The starting design is an antibody Fv against an RNase H type-1 domain-containing protein from Eubacteriales. It sits across the target's strands, neighboring loops and the edge of a helix. All structures and binding changes here are computed predictions, not measurements.

Target: MKYSLYVTGKCNDTRSFQSNIGIGGVILNNNGNEISFSKKVGRGTCIEAHIYGLVHGISEILKYSDAENIDVYVSNMNIVNYFKGKEIEINSRTEILLSNLKNLIRTLRLDINFEYLEVNEYNYVRNLAEEALMP

Starting design: VH: EVQLVESGGGLVQPGGSLRLSCAASGFPISVNFMSWVRQAPGKGLEWVSLIENGGTTFYADSVKGRFIISRDNSKNTLYLQMNSLRAEDTAVYYCARVSYVGVILVWGQGTTVTVSS VL: DIQLTQSPSFLSASVGDRVTITCRASQGINRLLAWYQQKPGKAPKLLIYGAYNLMSGVPSRFSGSGSGTEFKLTISSLQPEDFATYYCQQTKEIDRITFGQGTRLEIK

Predicted starting complex, target first:
């Protein structure tokens, strides 16, 4: 079964290494089944929020025993470049988080493509992440 | 089984009004995006309007100010109120279930609107 | 607005032929493109979303390709039931959905 994940992360303060972070995403499969998520996921940086969104979205897909092929649209170019094998400059914590996700993908033998999501053109996905951080 | 059934089409004079209905079954419209798409005789598909699950609405420029998309979640029914109708509004009108990312997942069979004197 | 232009607008082909329909977008849309099939007197049916993802129940002779501004729908061995009109749709802007003008595929 083919799954598509559209995901973004949000942080309250882009200048802080530690602010409230939230995730928003949509999962669609080739039977036309669709779910969404909106969740506060603690504190961190904006890029960490995106990575937590990826982990959450992939984990939701894995609840379905037929999940083998995943197209991921994520609103962070450094993450996309990381999974396409391009050199990026990221801190050690971000590298650990991405390495853990890469190992999970490898262990589960998932066929995943990563592409960039222009989140300003996907108001609903952006709103899911923003709503997660509302008081 | 997911199904969309349109009704309310007919013949109407220019300047008149008509309300289309779309009865949805097999899924709740309250948590879905819903849309109207039309097709003039012998022509292509033209998007008309969309309503998000939270109630936000969008319209094509050609119908903005004249058409109103709405829904009744308790009846699981989508509506299109069409006012100030023009000859160019003549088309088959399709009800559609739209994914949160803009893919049209399910189409109804259509209802025909003819605007003629 | 994202304009979509399909080519050709009309195509005559024989059963067994390989057919390719092109959709060009006026700006980059990544893989955010869907393809629909419409038979005469019927509602459209979703074939492909995300430029490549074949819907369940659609025959494997259908395939999609492309990214950015140019996309193709290919039917590898045309069957009698494939004679229809095909539309592309950009899925990048949901507040202003647009379609290609359509490609009518007829038997030669």
């Amino acid at each position: 079964m083919k799954y598509s994940l559209y995901v973004t992360g949000k942080c309250n303060d882009t200048r802080s290494f530690q602010s409230n972070i939230g995730i928003g995403g949509v999962i669609l499969n080739n039977n036309g089944n669709e779910i969404s998520f909106s969740k506060k996921v603690g504190r961190g940086t904006c890029i960490e929020a995106h990575i937590y969104g990826l982990v959450h979205g992939i984990s939701e897909i894995l609840k379905y025993s037929d999940a083998e092929n995943i197209d991921v649209y994520v609103s962070n170019m450094n993450i996309v470049n990381y999974f396409k094998g391009k050199e990026i400059e990221i801190n050690s914590r971000t590298e650990i988080l991405l390495s853990n996700l890469k190992n999970l993908i490898r262990t589960l033998r998932l066929d995943i493509n990563f592409e960039y999501l222009e989140v300003n053109e996907y108001n609903y996905v952006r709103n899911l992440a923003e709503e997660a951080l509302m008081p | 089984e997911v199904q969309l059934v349109e009704s309310g089409g007919g013949l109407v004079q220019p300047g008149g009004s008509l309300r289309l209905s779309c009865a949805a079954s097999g899924f709740p419209i309250s948590v879905n995006f819903m849309s109207w798409v039309r097709q003039a005789p012998g022509k292509g598909l033209e998007w008309v309007s969309l309503i998000e699950n939270g109630g936000t609405t969008f319209y094509a420029d050609s119908v903005k100010g004249r058409f109103i998309i709405s829904r009744d979640n308790s009846k699981n029914t989508l509506y299109l109120q069409m006012n100030s109708l023009r000859a160019e509004d003549t088309a088959v009108y399709y009800c559609a279930r739209v994914s949160y990312v803009g893919v049209i997942l399910v189409w109804g069979q259509g209802t025909t609107v003819t605007v003629s004197s | 607005d994202i304009q979509l232009t399909q080519s050709p607008s009309f195509l005559s082909a024989s059963v067994g032929d390989r057919v390719t329909i092109t959709c060009r977008a006026s700006q980059g849309i990544n893989r955010l493109l869907a393809w629909y099939q419409q038979k005469p007197g019927k509602a459209p049916k979703l074939l492909i979303y995300g430029a490549y993802n074949l819907m369940s129940g659609v025959p494997s002779r259908f395939s999609g390709s492309g990214s950015g501004t140019e996309f193709k729908l290919t039917i590898s061995s045309l069957q009698p039931e494939d004679f229809a009109t095909y539309y592309c749709q950009q899925t990048k802007e949901i507040d202003r959905i647009t379609f290609g003008q359509g490609t009518r595929l007829e038997i030669k």

Numbering runs sequentially along each chain. Heavy-chain CDR-H3 lies against target Tyr6, Val26, Leu28 and Glu34, while heavy-chain Phe33 and Asn53 meet target Tyr124. The light chain holds the target's Asn30–Asn31 loop through CDR-L2 and reaches target Glu115, Glu121 and Tyr122 through its other loops.

## Step 1: light-chain 49 and 54

Light-chain Tyr49 goes to Trp and Leu54 to Val. Tyr49 hydrogen-bonds to target Ser4 and the Leu28 backbone, and Leu54's backbone bonds to target Asn30. When modeled, the complex is strongly destabilized. No reliable pose emerges. Trp is bulkier and lacks the hydroxyl, a plausible cause, though Val may contribute.

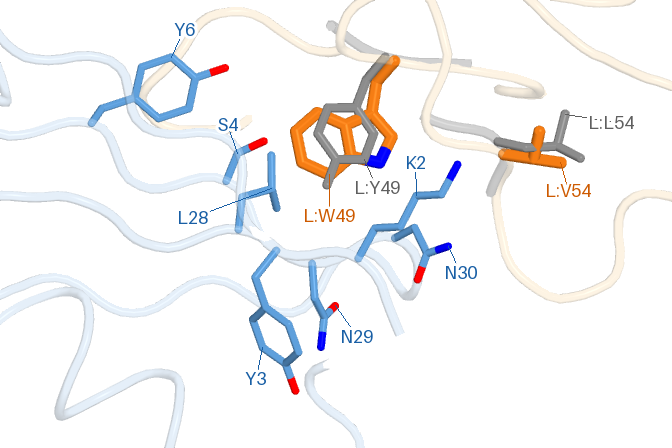
Light-chain Tyr49 to Trp and Leu54 to Val near target Ser4, Leu28 and Asn30, with old side chains gray, new ones orange and target residues blue. The close-ups each come from a single predicted structure, whose polar contacts are dashed; only those that persist from model to model count as bonds in the text.

## Step 2: heavy-chain 105

Heavy-chain Leu105, resting on target Leu28 from CDR-H3, becomes His. This leaves the predicted hold far looser than the parent sequence's. The model cannot place the binder confidently, perhaps because a polar ring poorly replaces leucine-to-leucine packing.

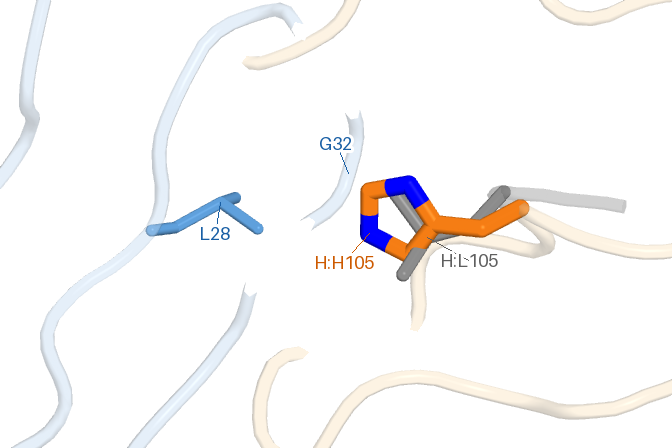
Heavy-chain Leu105 to His beside target Leu28 and Gly32.

## Step 3: heavy-chain 101, light-chain 53

Heavy-chain Val101 to Trp is paired with light-chain Asn53 to Trp. Val101 nestles against target Tyr6, Val26 and Tyr122, and Asn53 against target Lys2. Predicted binding deteriorates. The binder docks differently, with Trp101 among target Val55, Ile58 and Leu101, suggesting that the original site cannot accommodate one or both rings.

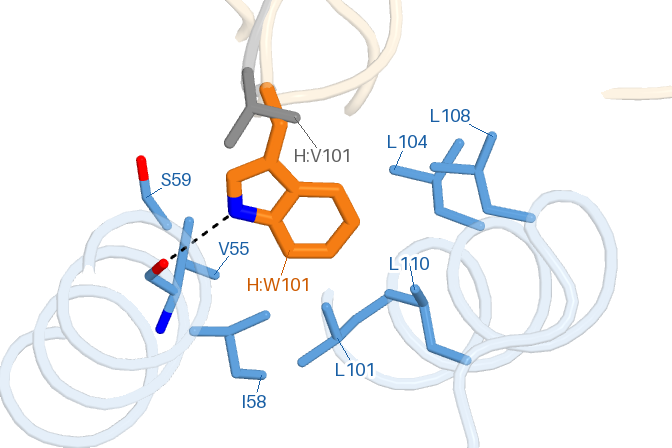
Heavy-chain Val101 to Trp near target Val55, Ile58 and Leu101, with the old binder laid onto the new pose.

## Step 4: light-chain 32

Light-chain Leu32, between target Tyr73 and Tyr122, becomes Ile. The modeled complex is stabilized, and this becomes the parent sequence. Ile trades Tyr73 for target Glu121, and light-chain Asn53 gains a hydrogen bond to target Lys2. Other contacts disappear, so the reason for the net gain is unclear.

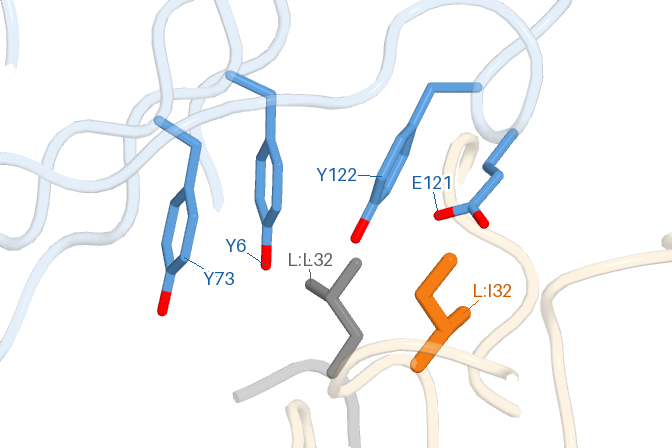
Light-chain Leu32 to Ile among target Tyr73, Glu121 and Tyr122.

## Step 5: heavy-chain 105

Heavy-chain Leu105, now against target Leu28 and Gly32, goes to Tyr. The substitution leaves the computed hold much looser. There is no dependable pose; the ring may be too large for this spot.

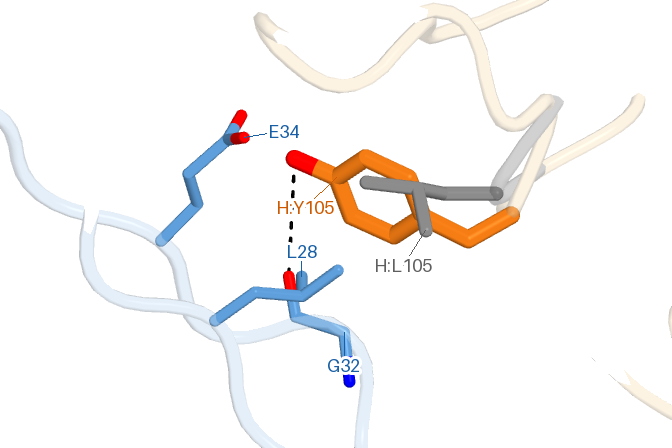
Heavy-chain Leu105 to Tyr near target Leu28, Gly32 and Glu34.

## Step 6: light-chain 52 and 55

Light-chain Tyr52 becomes His and Met55 becomes Leu. Tyr52 hydrogen-bonds to target Asp71 and Tyr73, while Met55 lies along target Asn30 and Asn31. For this variant, predicted binding deteriorates sharply. His only grazes its neighbors and Leu keeps just Asn30. Both shorter side chains seem to lack reach, despite gains elsewhere.

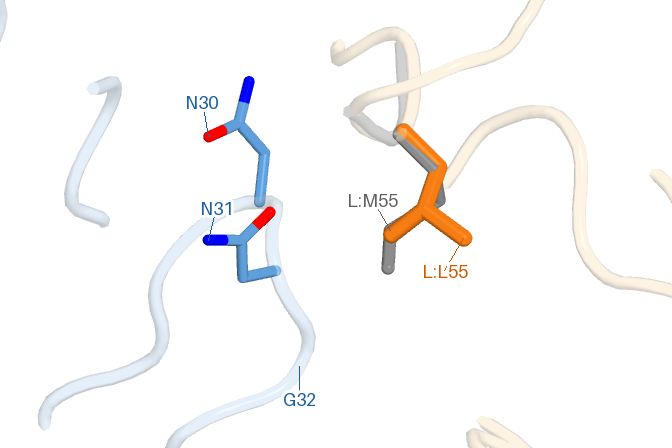
Light-chain Met55 to Leu beside target Asn30 and Asn31.

## Step 7: heavy-chain 33 and 97

Heavy-chain Phe33 to Tyr comes with Arg97 to Phe. Phe33 leans on target Tyr124, and Arg97 brushes target Gly32. In the model, the complex is severely destabilized. Without a trustworthy pose, the added hydroxyl cannot be separated from the lost charge at the base of CDR-H3.

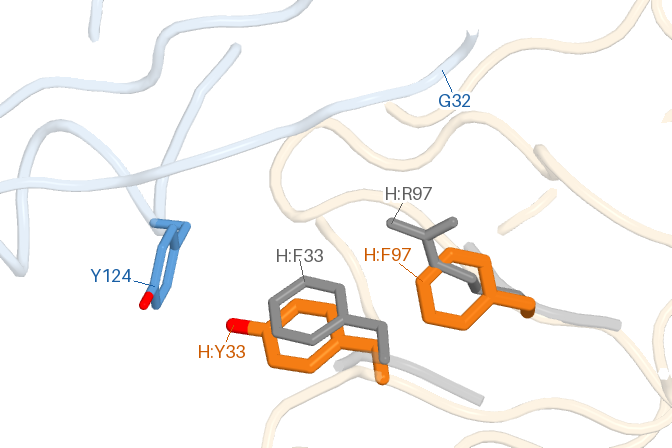
Heavy-chain Phe33 to Tyr and Arg97 to Phe near target Tyr124 and Gly32.

## Step 8: light-chain 53

Light-chain Asn53, which lies against target Lys2 and hydrogen-bonds to it, becomes Gly. That leaves the predicted hold looser. Gly hardly reaches Lys2, and hydrogen bonds regained elsewhere apparently cannot make up for the missing amide.

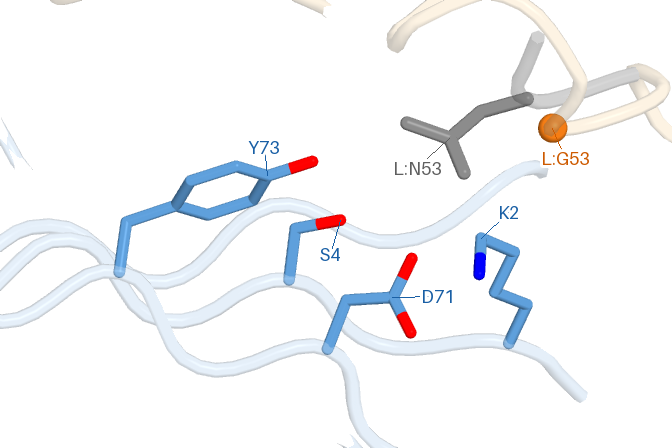
Light-chain Asn53 to Gly near target Lys2, Ser4 and Asp71.

## Step 9: heavy-chain 100, light-chain 49

Heavy-chain Tyr100 goes to Val and light-chain Tyr49 to Lys. Tyr100 spans target Val26, Glu34, Ser36 and Tyr124; Tyr49 contacts target Ser4, Leu28 and Asn30. Binding is expected to deteriorate greatly. No convincing pose remains. Val may be too short, or Lys a poor stand-in for an aromatic face.

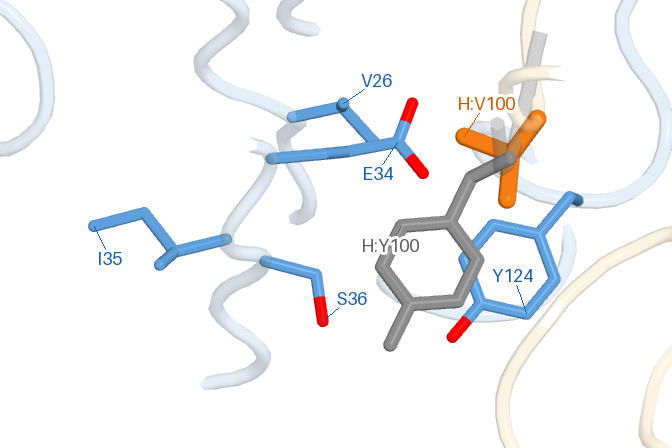
Heavy-chain Tyr100 to Val near target Val26, Glu34, Ser36 and Tyr124.

## Step 10: heavy-chain 100, light-chain 92

Heavy-chain Tyr100 becomes Lys, and light-chain Lys92 becomes Arg. Tyr100 has the same partners as before, and Lys92 forms a salt bridge with target Glu121. When modeled, the complex is stabilized, and both substitutions carry forward.

Lys100 keeps packing against target Val26, Glu34 and Tyr124, along with a backbone hydrogen bond to Glu34. Arg92 touches Glu121 without the salt bridge. A long, positive side chain plausibly suits the acidic Glu34, but neither substitution is tested alone.

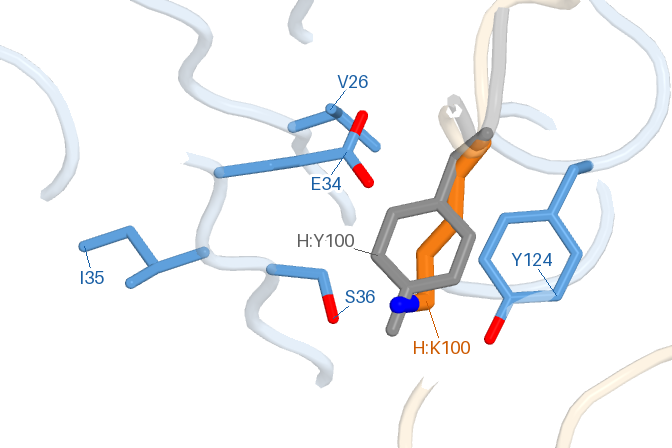
Heavy-chain Tyr100 to Lys near target Val26, Glu34 and Tyr124.

## Step 11: heavy-chain 105, light-chain 30

Heavy-chain Leu105 goes to Gln and light-chain Asn30 to Ala. Leu105 contacts target Leu28 and Gly32, while Asn30 skims target Tyr116 and Glu121. The pair leaves the modeled hold far looser. Gln hydrogen-bonds to the Gly32 backbone but gives up Leu28, probably a poor trade, though Ala may share the cost.

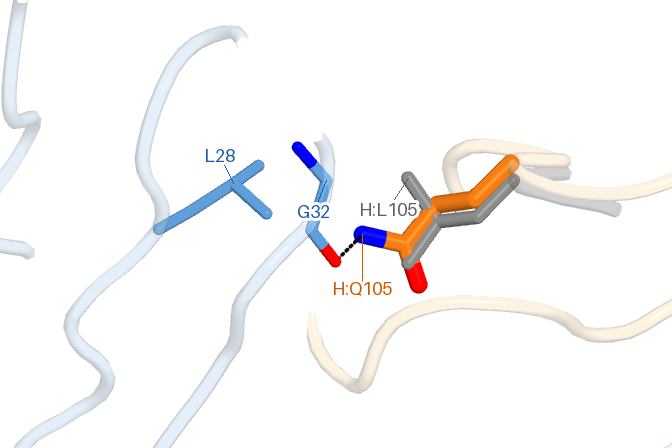
Heavy-chain Leu105 to Gln beside target Leu28 and Gly32.

## Step 12: heavy-chain 99, light-chain 29

Heavy-chain Ser99, faintly touching target Glu34, becomes Glu. Light-chain Ile29, with no steady target contact, becomes Pro. Predicted binding deteriorates badly. The pose is uncertain: Glu could repel Glu34, and Pro could distort CDR-L1.

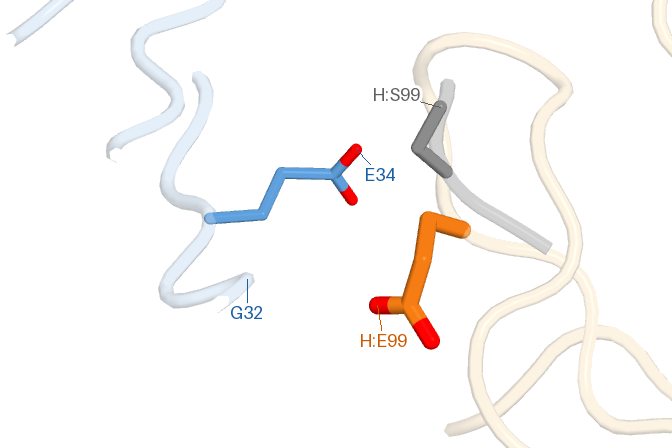
Heavy-chain Ser99 to Glu near target Gly32 and Glu34.

## Step 13: heavy-chain 100, light-chain 92

Heavy-chain Lys100 goes to Arg, and light-chain Arg92 returns to Lys. Lys100 lies on target Val26, Glu34 and Tyr124, and Arg92 on target Glu121. The modeled complex is destabilized. Both new residues form salt bridges, yet Arg100 loses Val26 and heavy-chain Asn53 loses its bond to Tyr124. Those contacts may matter more than the charge pairs.

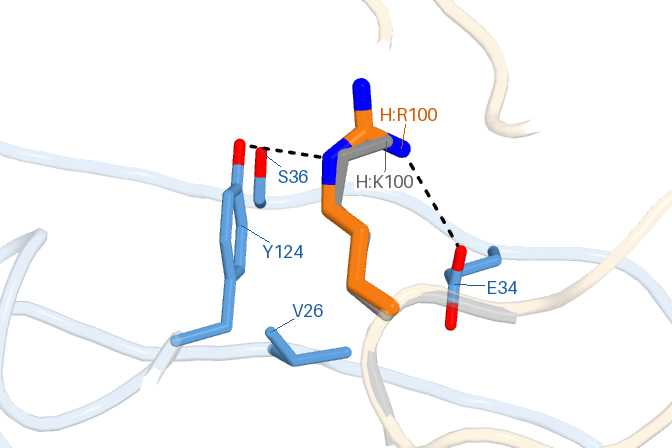
Heavy-chain Lys100 to Arg near target Val26, Glu34 and Tyr124.

## Step 14: heavy-chain 105

Heavy-chain Leu105 to Tyr is tried on the current parent sequence, where Leu still contacts target Leu28 and Gly32. It leaves the predicted hold much looser. Tyr only brushes target Gly32 and Glu34, suggesting that the ring cannot settle against Leu28.

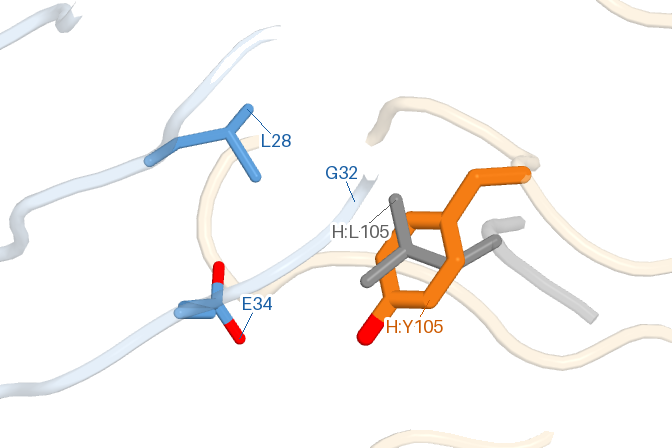
Heavy-chain Leu105 to Tyr beside target Leu28, Gly32 and Glu34.

## Step 15: heavy-chain 99, light-chain 32

Heavy-chain Ser99 becomes Ala, and light-chain Ile32 returns to Leu. Ser99 grazes target Glu34, while Ile32 rests on target Glu121 and Tyr122. Predicted binding improves, and this becomes the parent sequence.

Ala lightly touches target Leu28 and Glu34, and Leu regains target Tyr73. Heavy-chain Glu52 and Phe58 now engage target Tyr122 in place of Val101, and heavy-chain Val103 meets Leu28. This resettling may explain the gain, but neither substitution can be credited alone, particularly as Ile was favored earlier.

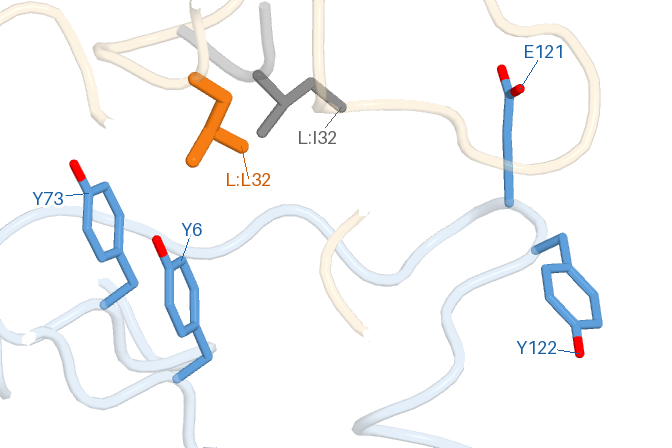
Light-chain Ile32 to Leu among target Tyr73, Glu121 and Tyr122.

## Step 16: light-chain 50

Light-chain Gly50, just within reach of target Tyr73, becomes Trp. When modeled, the complex is strongly destabilized. Trp contacts target Tyr6, Tyr73 and Tyr122, but heavy-chain Glu52 and Asn53 lose their hydrogen bonds to Tyr122 and Tyr124. The ring probably acts as a wedge.

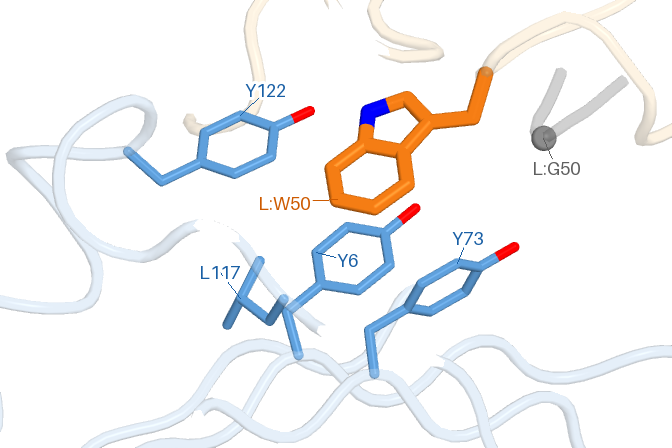
Light-chain Gly50 to Trp among target Tyr6, Tyr73 and Tyr122.

## Step 17: heavy-chain 105, light-chain 31

Heavy-chain Leu105 goes to Tyr and light-chain Arg31 to Thr. Leu105 now only skims target Leu28 and Gly32; Arg31 lies on target Tyr73 and forms a salt bridge with Glu115. This leaves the computed hold far looser. No credible pose results. Tyr105 already fared poorly alone, so the cost of removing Arg31 is unknown.

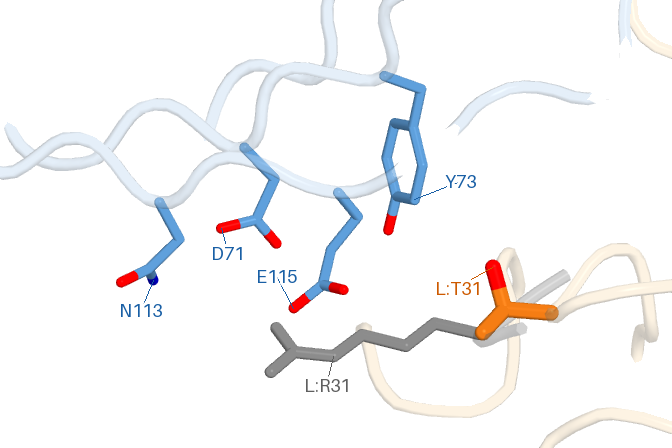
Light-chain Arg31 to Thr near target Tyr73 and Glu115.

## What the target wants

The best design comes from step 15 and is predicted to bind far better than the start, with a confidently modeled interface. It carries heavy-chain Ser99 to Ala and Tyr100 to Lys, plus light-chain Lys92 to Arg.

Final design: VH: EVQLVESGGGLVQPGGSLRLSCAASGFPISVNFMSWVRQAPGKGLEWVSLIENGGTTFYADSVKGRFIISRDNSKNTLYLQMNSLRAEDTAVYYCARVAKVGVILVWGQGTTVTVSS VL: DIQLTQSPSFLSASVGDRVTITCRASQGINRLLAWYQQKPGKAPKLLIYGAYNLMSGVPSRFSGSGSGTEFKLTISSLQPEDFATYYCQQTREIDRITFGQGTRLEIK

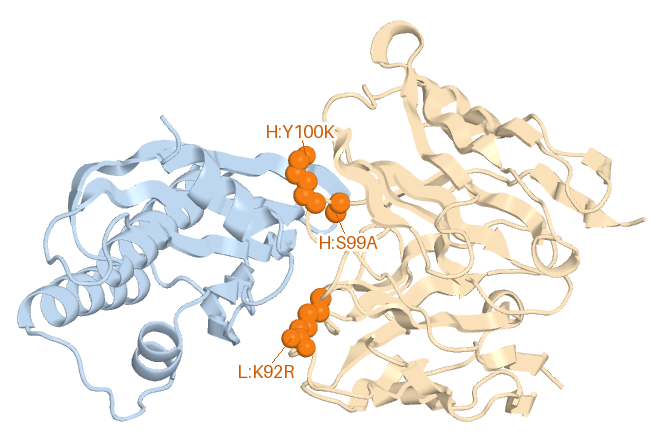
The final complex, with the target pale blue, the binder pale orange and side chains differing from the start as orange spheres.

In the heavy chain, the predictions favor compact hydrophobic residues at 101, 103 and 105, facing target Tyr6, Val26 and Leu28. A small residue at 99 goes with Lys100, which lies across Val26 and finally forms a salt bridge with Glu34. Heavy-chain Phe33, Glu52, Asn53 and Phe58 supply rings and hydrogen bonds for target Tyr122 and Tyr124.

In the light chain, they favor keeping Tyr49, Tyr52, Asn53 and Met55 along the target's strands and Asn30–Asn31 loop, with Gly at 50 and Leu or Ile at 32, depending on context. Light-chain Arg31 and Arg96 pair with target Glu115 and Glu121.

The clearest things to avoid are aromatic or polar replacements for heavy-chain Leu105, a bulky ring at light-chain 50 and removal of the light-chain Asn53 side chain. New contacts do not appear to pay when they displace existing packing and hydrogen bonds.